# Reading a nanobody interface with a bacteriophage protein

The target is a bacteriophage protein from Burkholderia multivorans.

Target sequence: MSLTPYMERPLNGGVQKLYRFENGFGASVVQHEFSYGGDTGQWELAVIRFDGDEWYLEYGTDITDDVIGRLDWDEVESLLSQISALQSA

Starting nanobody, numbered sequentially along the chain: QWQLVESGGGLVQAGGSLRLSCTASGFPGPPDYMGWYRQTAGNEREWVAFIDIGGSASYADSVKGRFTISRDNAKNTVYLQMNSLKPEDTAVYYCAAIQDRPLSSRRYWGQGTPVTVSS

Here is the predicted structure of the unmutated complex.
């Protein structure tokens, strides 16, 4: 699976990567001084939902009802794969 | 009514430079982020660079070291200085603005400015 971000942008002195999948879901993946594990090079992921050019935090999936922190990159990729397999709402 | 207006596109030889501009108007305040995407025929738009209000920037790997994004908040204008241009930089370049809210974000598009880099 090619994991090209929808966008990357600066956030809180660190970085935010956004991913968008064809099922309408995506992910916000962040690393900065305020993110869980960010000061040790780990990632924090939240599920998002897209509606055209808008996107929202989505806490209603079976993947998580909150953010997931302290992830290494392999764990992020596993979660991205799970998000990409969600059924369209 | 909001508006994003790009300028500065054109034809340039490989190794040359161009500077794109994009002015935002009709937004209630400066957008939280301004940046650029580009699109080649038959492909989706790809992000190129983004800059926040404070001047912090991110770049796609394909343009790092060659492109510089900057922002004049007083004019609500973002600039993309493109140096050492290659034929693969040929695309329509779209200005984008992003406004963040606590639980949602929205991206706004310009109309695009074509850039052609000849070999």
């Amino acid at each position: 699976m090619s994991l090209t971000p929808y966008m990357e942008r600066p956030l809180n002195g660190g970085v935010q990567k956004l991913y968008r999948f064809e099922n309408g879901f995506g992910a916000s993946v962040v690393q900065h001084e305020f993110s869980y594990g960010g000061d040790t090079g780990q990632w924090e992921l939240a599920v998002i939902r897209f509606d055209g050019d808008e996107w929202y935090l989505e806490y209603g999936t079976d993947i998580t009802d909150d953010v997931i922190g302290r992830l290494d990159w392999d764990e992020v990729e596993s979660l991205l794969s799970q998000i990409s397999a969600l059924q369209s709402a | 009514q909001w508006q994003l207006v790009e300028s500065g596109g054109g034809l340039v030889q490989a190794g040359g430079s161009l500077r794109l501009s994009c002015t935002a108007s009709g937004f209630p305040g400066p957008p939280d982020y301004m940046g650029w995407y580009r699109q080649t025929a038959g492909n989706e738009r790809e992000w190129v660079a983004f800059i926040d209000i404070g001047g912090s920037a991110s770049y796609a790997d394909s343009v790092k070291g060659r492109f510089t994004i900057s922002r004049d908040n007083a004019k609500n204008t973002v600039y993309l200085q493109m140096n050492s241009l290659k034929p693969e930089d040929t695309a329509v370049y779209y200005c984008a603005a992003i406004q963040d809210r606590p639980l949602s974000s929205r991206r706004y598009w310009g109309q695009g400015t074509p850039v052609t880099v000849s070999s």

All structures and binding outcomes here are computed predictions, not measurements.

## The CDR3 loop

Q: What happens to binding when the nanobody carries Arg106→Asn in CDR3?

A: It likely goes down, and by a lot. In the starting design, our reference until something improves on it, Arg106 rests against the target's Glu54. The variant cannot be placed on the target reliably, so its contacts are unknown. A short, neutral amide may lack the reach and positive charge that suit this acidic neighbour.

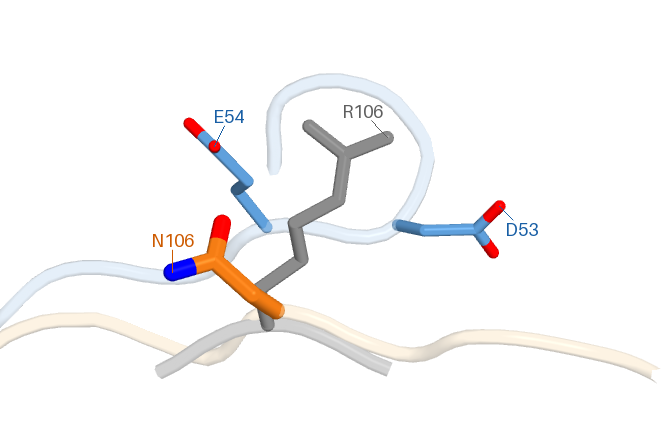
Arg106→Asn laid onto the earlier design's pose, with the old side chain gray, the new one orange, and target residues Asp53 and Glu54 blue. Here and below, any dashes link polar atoms that lie close in one sampled model; a bond that most other predictions lack is treated as absent in the text.

Q: Does Ile98→Asp, near the start of CDR3, damage binding to the target?

A: It does; predicted binding suffers. Ile98 sits against the target's Met7 and Trp55, both largely nonpolar, and with aspartate no dependable binding arrangement emerges. The likely cost is taking a charged group out of water and pressing it onto a greasy surface.

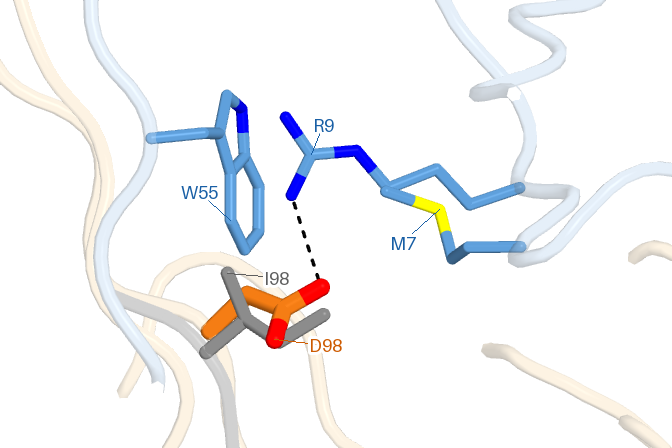
Ile98→Asp beside target residues Met7, Arg9 and Trp55.

Q: Would Asp100→Arg, in the same loop, disrupt binding?

A: Yes, binding is predicted to be badly disrupted. Asp100 forms a salt bridge with the target's Arg9, whereas the variant's position on the target is uncertain. Reversing the charge presumably turns an attraction into a repulsion, while adding bulk.

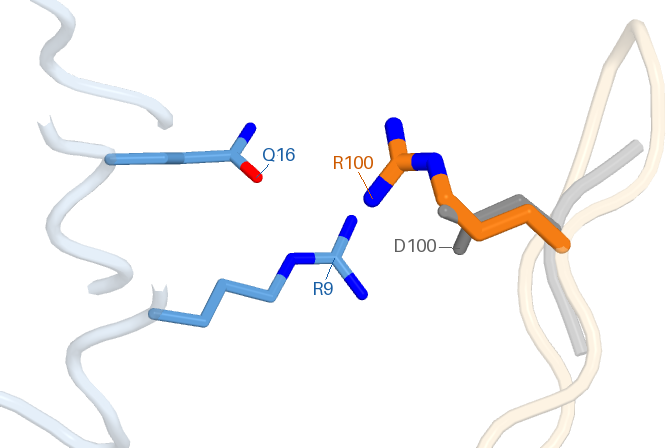
Asp100→Arg laid onto the earlier design's pose, with target residues Arg9 and Gln16.

Q: What is the expected affinity change for Leu103→Phe, in the middle of CDR3?

A: None to speak of. Leu103 only grazes the target's Tyr56, while Phe103 makes a backbone-to-backbone hydrogen bond with the target's Leu57. That bond does not use the aromatic ring and brings no evident net gain, so the reference keeps leucine.

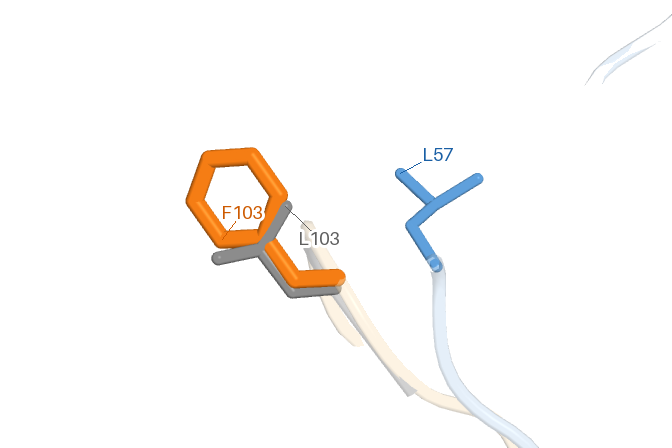
Leu103→Phe beside target residue Leu57.

## Surfaces around the target's Met7 and Glu54

Q: Is Phe50→Lys, in the binder's CDR2, predicted to strengthen or weaken binding?

A: It is predicted to weaken it greatly. Phe50 lies against the target's Met7, a favorable pairing of an aromatic ring with a sulfur-containing side chain. The lysine variant yields no trustworthy model of the complex. It probably suffers from losing the broad nonpolar face and bringing a positive charge near the target's Arg9.

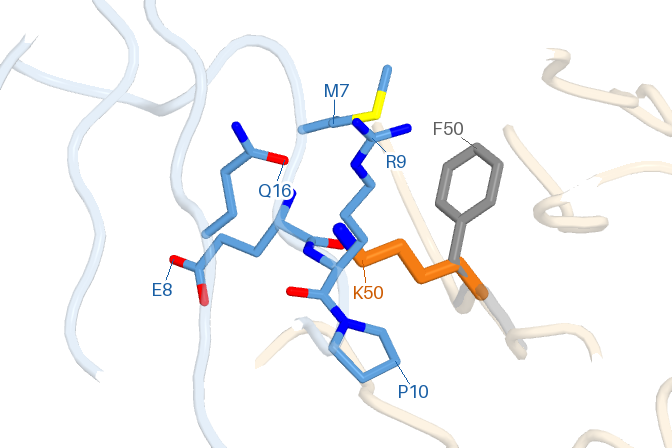
Phe50→Lys laid onto the earlier design's pose, with target residues Met7, Glu8, Arg9 and Pro10.

Q: What happens to binding with Ser104→Arg, back in CDR3?

A: It likely goes up. Ser104 touches the target's Tyr56. Arginine keeps that contact, lies along the target's Glu54, and forms salt bridges with the target's Asp51 and Glu54. Its long, positive side chain appears to reach acidic groups that serine leaves unused. This variant becomes the reference.

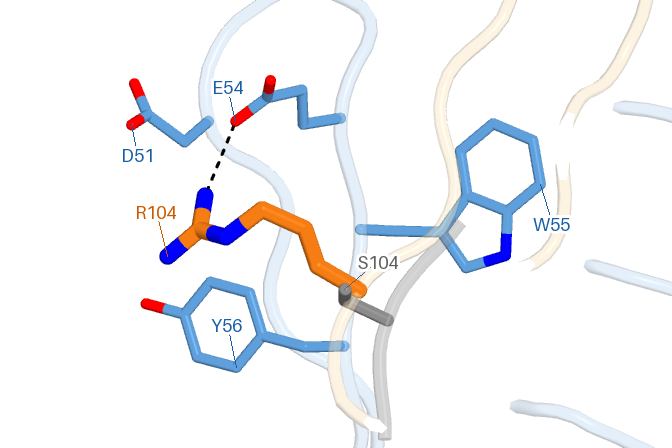
Ser104→Arg among target residues Asp51, Glu54, Trp55 and Tyr56.

Q: Does Phe50→Tyr, in CDR2, damage binding?

A: It does; modelled binding suffers. In the current reference, Phe50 contacts the target's Met7 and Arg9, and tyrosine does the same. Elsewhere, however, the binder's framework residue Tyr37 loses its hydrogen bond to the backbone of the target's Tyr6. The added hydroxyl may shift the fit, which is a reason to look beyond the mutated residue.

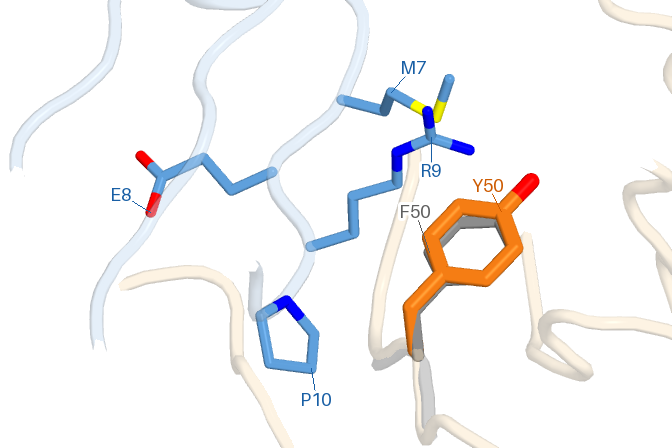
Phe50→Tyr facing target residues Met7, Glu8, Arg9 and Pro10.

Q: Would Tyr33→Glu, in CDR1, disrupt binding?

A: Yes, the prediction is a severe disruption. Tyr33 presses against the target's Arg9 and Pro10 and hydrogen-bonds to that proline's backbone. With glutamate, no convincing placement is found. An acid near arginine might seem attractive, but it offers neither a flat ring nor a hydroxyl to donate a hydrogen bond, and those losses plausibly dominate.

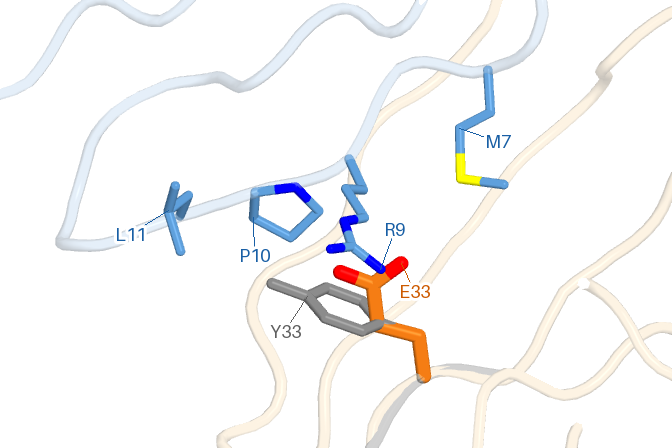
Tyr33→Glu laid onto the earlier design's pose, with target residues Met7, Arg9, Pro10 and Leu11.

Q: What affinity change should we expect from Arg106→Lys in CDR3?

A: Essentially none. Like arginine, lysine rests against the target's Glu54, and it also forms a salt bridge with it. Set beside the asparagine step, this suggests that the position needs a long, positive side chain and that either basic residue will serve. The reference keeps arginine.

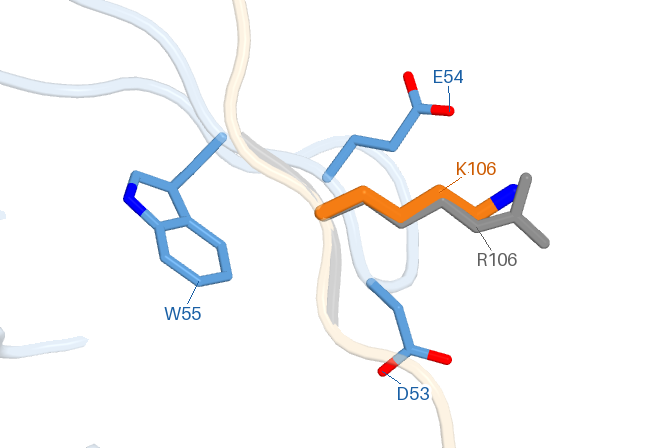
Arg106→Lys near target residues Asp53, Glu54 and Trp55.

## Along the target's strands

Q: Is Ser58→Val, in CDR2, predicted to strengthen or weaken binding?

A: It is predicted to strengthen it. Ser58 meets the target's Arg9, whereas valine spreads its contact across Glu8, Arg9 and Pro10 of that strand. Even charged residues have nonpolar stems, and a compact, branched side chain seems to fit well against these and the proline ring. Val58 joins Arg104 in the reference.

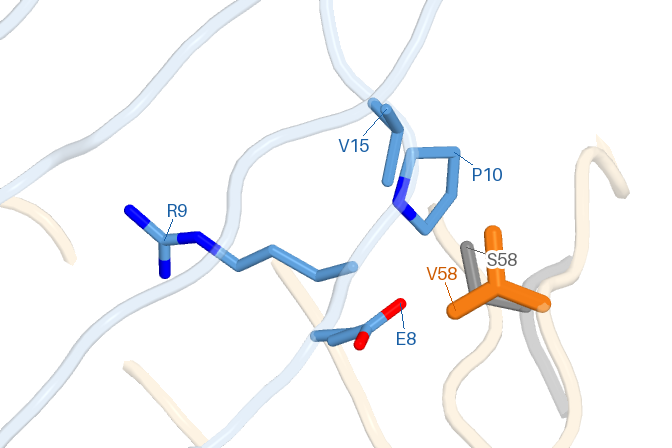
Ser58→Val alongside target residues Glu8, Arg9, Pro10 and Val15.

Q: What happens to binding with Arg107→Ile, toward the end of CDR3?

A: It likely goes up. Arg107 contacts the target's Tyr6 and Trp55, hydrogen-bonds to that tyrosine, and holds the target's Asp53 through a salt bridge and a backbone hydrogen bond. Yet it also sits close to the target's positive Arg20. Isoleucine gives up the salt bridge and the Tyr6 contacts, keeps the backbone bond, and nestles against Asp53 and Trp55. Relief from charge repulsion, together with nonpolar packing, may outweigh the losses. The mutation is carried forward.

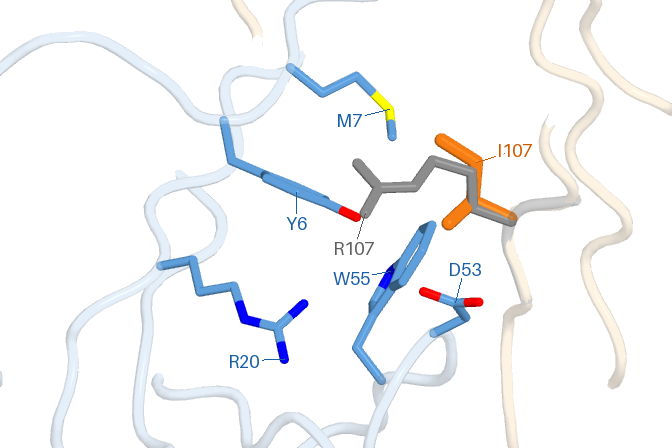
Arg107→Ile among target residues Tyr6, Met7, Arg20, Asp53 and Trp55.

Q: Does Ser105→Ile, also in CDR3, damage binding?

A: It does; computed binding weakens. Both residues touch the target's Trp55 and pair with it backbone to backbone. The differences lie elsewhere: the binder's Arg101 gains a salt bridge with the target's Glu54, but the binder's Ile98 loses contact with Trp55. The bulkier side chain may crowd the loop, at a cost the new salt bridge does not repay.

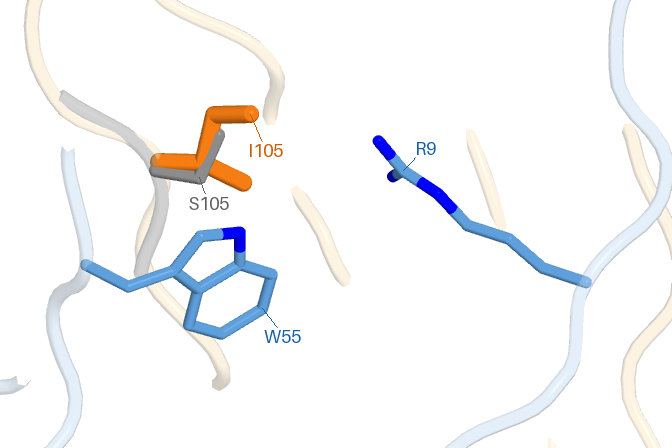
Ser105→Ile beside target residues Arg9 and Trp55.

## Around the target's Arg9 and Pro10

Q: Would Ser56→Val, in CDR2, disrupt binding?

A: No, predicted binding looks undisturbed. Serine and valine each lean on the target's Pro10. The same substitution widens the contact at binder position 58, but here it finds no new partner, which may be why little changes. Serine stays.

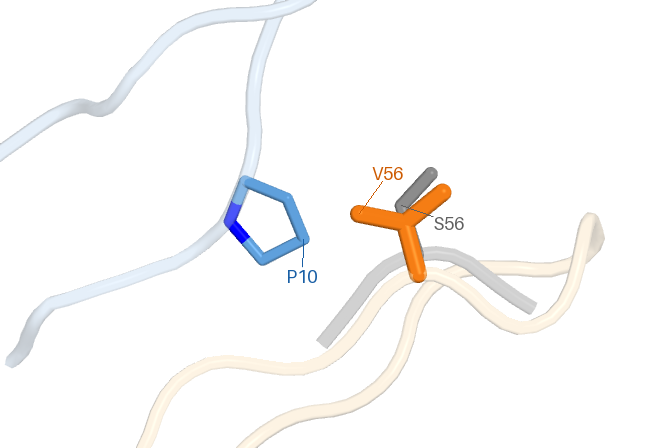
Ser56→Val next to target residue Pro10.

Q: What is the expected affinity change for Asp100→Asn in CDR3?

A: A decrease. The salt bridge from Asp100 to the target's Arg9 gives way to a glancing contact. Asparagine has nearly the shape of aspartate without its charge, so this step, together with the earlier charge reversal, points to the negative charge as the useful feature.

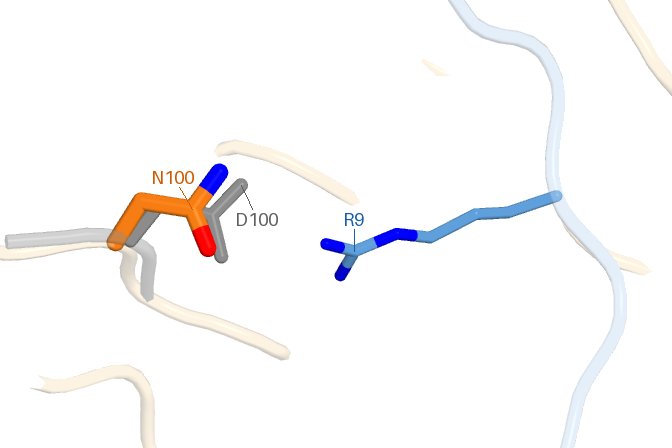
Asp100→Asn opposite target residue Arg9.

Q: Is Ile98→Met, in CDR3, predicted to strengthen or weaken binding?

A: It is predicted to weaken it. Methionine retains isoleucine's contacts with the target's Met7 and Trp55 and also reaches the target's Arg9, so the contacts alone do not explain the decline. One possibility is that a flexible chain costs more to hold in place than a stiffer, branched one.

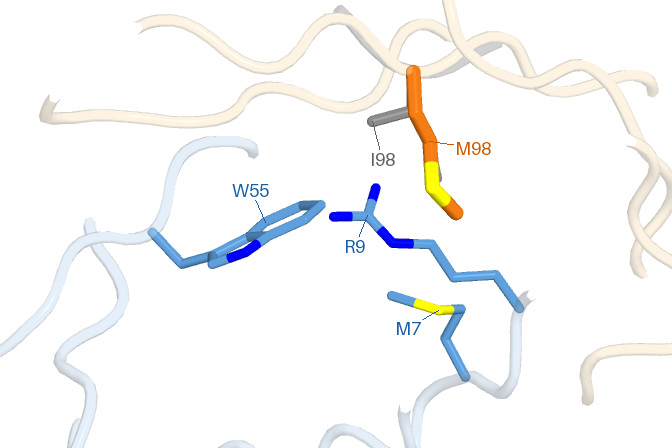
Ile98→Met beside target residues Met7, Arg9 and Trp55.

Q: What happens to binding with Ala57→Met in CDR2?

A: It likely stays put. Alanine only brushes the target's Pro10, and methionine does no more despite its length. The side chain probably points mostly away from the interface, and the mutation is not kept.

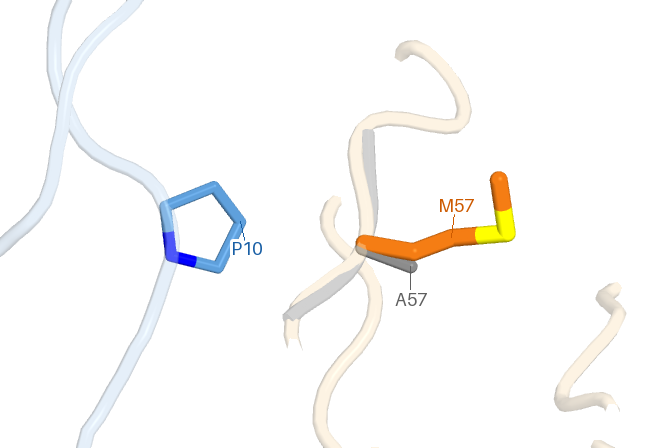
Ala57→Met near target residue Pro10.

## The interface as a whole

The best design combines Ser58→Val, Ser104→Arg and Arg107→Ile. It is predicted to bind far better than the starting nanobody, and its interface is modelled with confidence.

Final sequence: QWQLVESGGGLVQAGGSLRLSCTASGFPGPPDYMGWYRQTAGNEREWVAFIDIGGSAVYADSVKGRFTISRDNAKNTVYLQMNSLKPEDTAVYYCAAIQDRPLRSRIYWGQGTPVTVSS

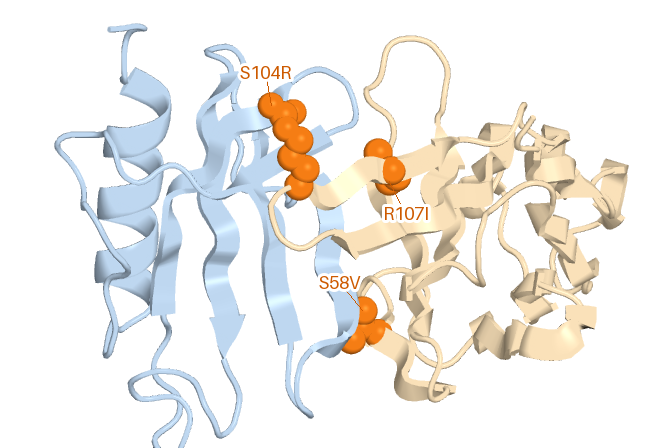
The whole final complex, with the target pale blue, the binder pale orange, and the side chains that differ from the start as orange spheres.

Along the target's strand from Tyr6 to Pro10, the predictions favor aromatic and compact nonpolar side chains: the binder's Tyr33, Phe50 and Val58. Framework residues Tyr37 and Trp47 also make contact, though neither is varied here. The binder's Ile98 spans the target's Met7 and Trp55, and its Asp100 supplies a negative partner for the target's Arg9.

Along the target's acidic stretch from Asp51 to Tyr56, the predictions favor long, positive side chains: arginine at binder position 104, and arginine or lysine at 106. Beside the target's Trp55, they prefer a small serine at binder position 105 and a nonpolar isoleucine at 107, each hydrogen-bonded to the target through its backbone. Binder positions 56, 57 and 103 tolerate the larger residues tried without benefiting.

On the binder, the predictions argue against replacing Tyr33, Phe50 or Ile98 with charged residues, removing the charge at 100 or 106, and adding bulk at 105. They also disfavor even the modest changes to tyrosine at 50 and methionine at 98, where the exact shape of the side chain appears to matter.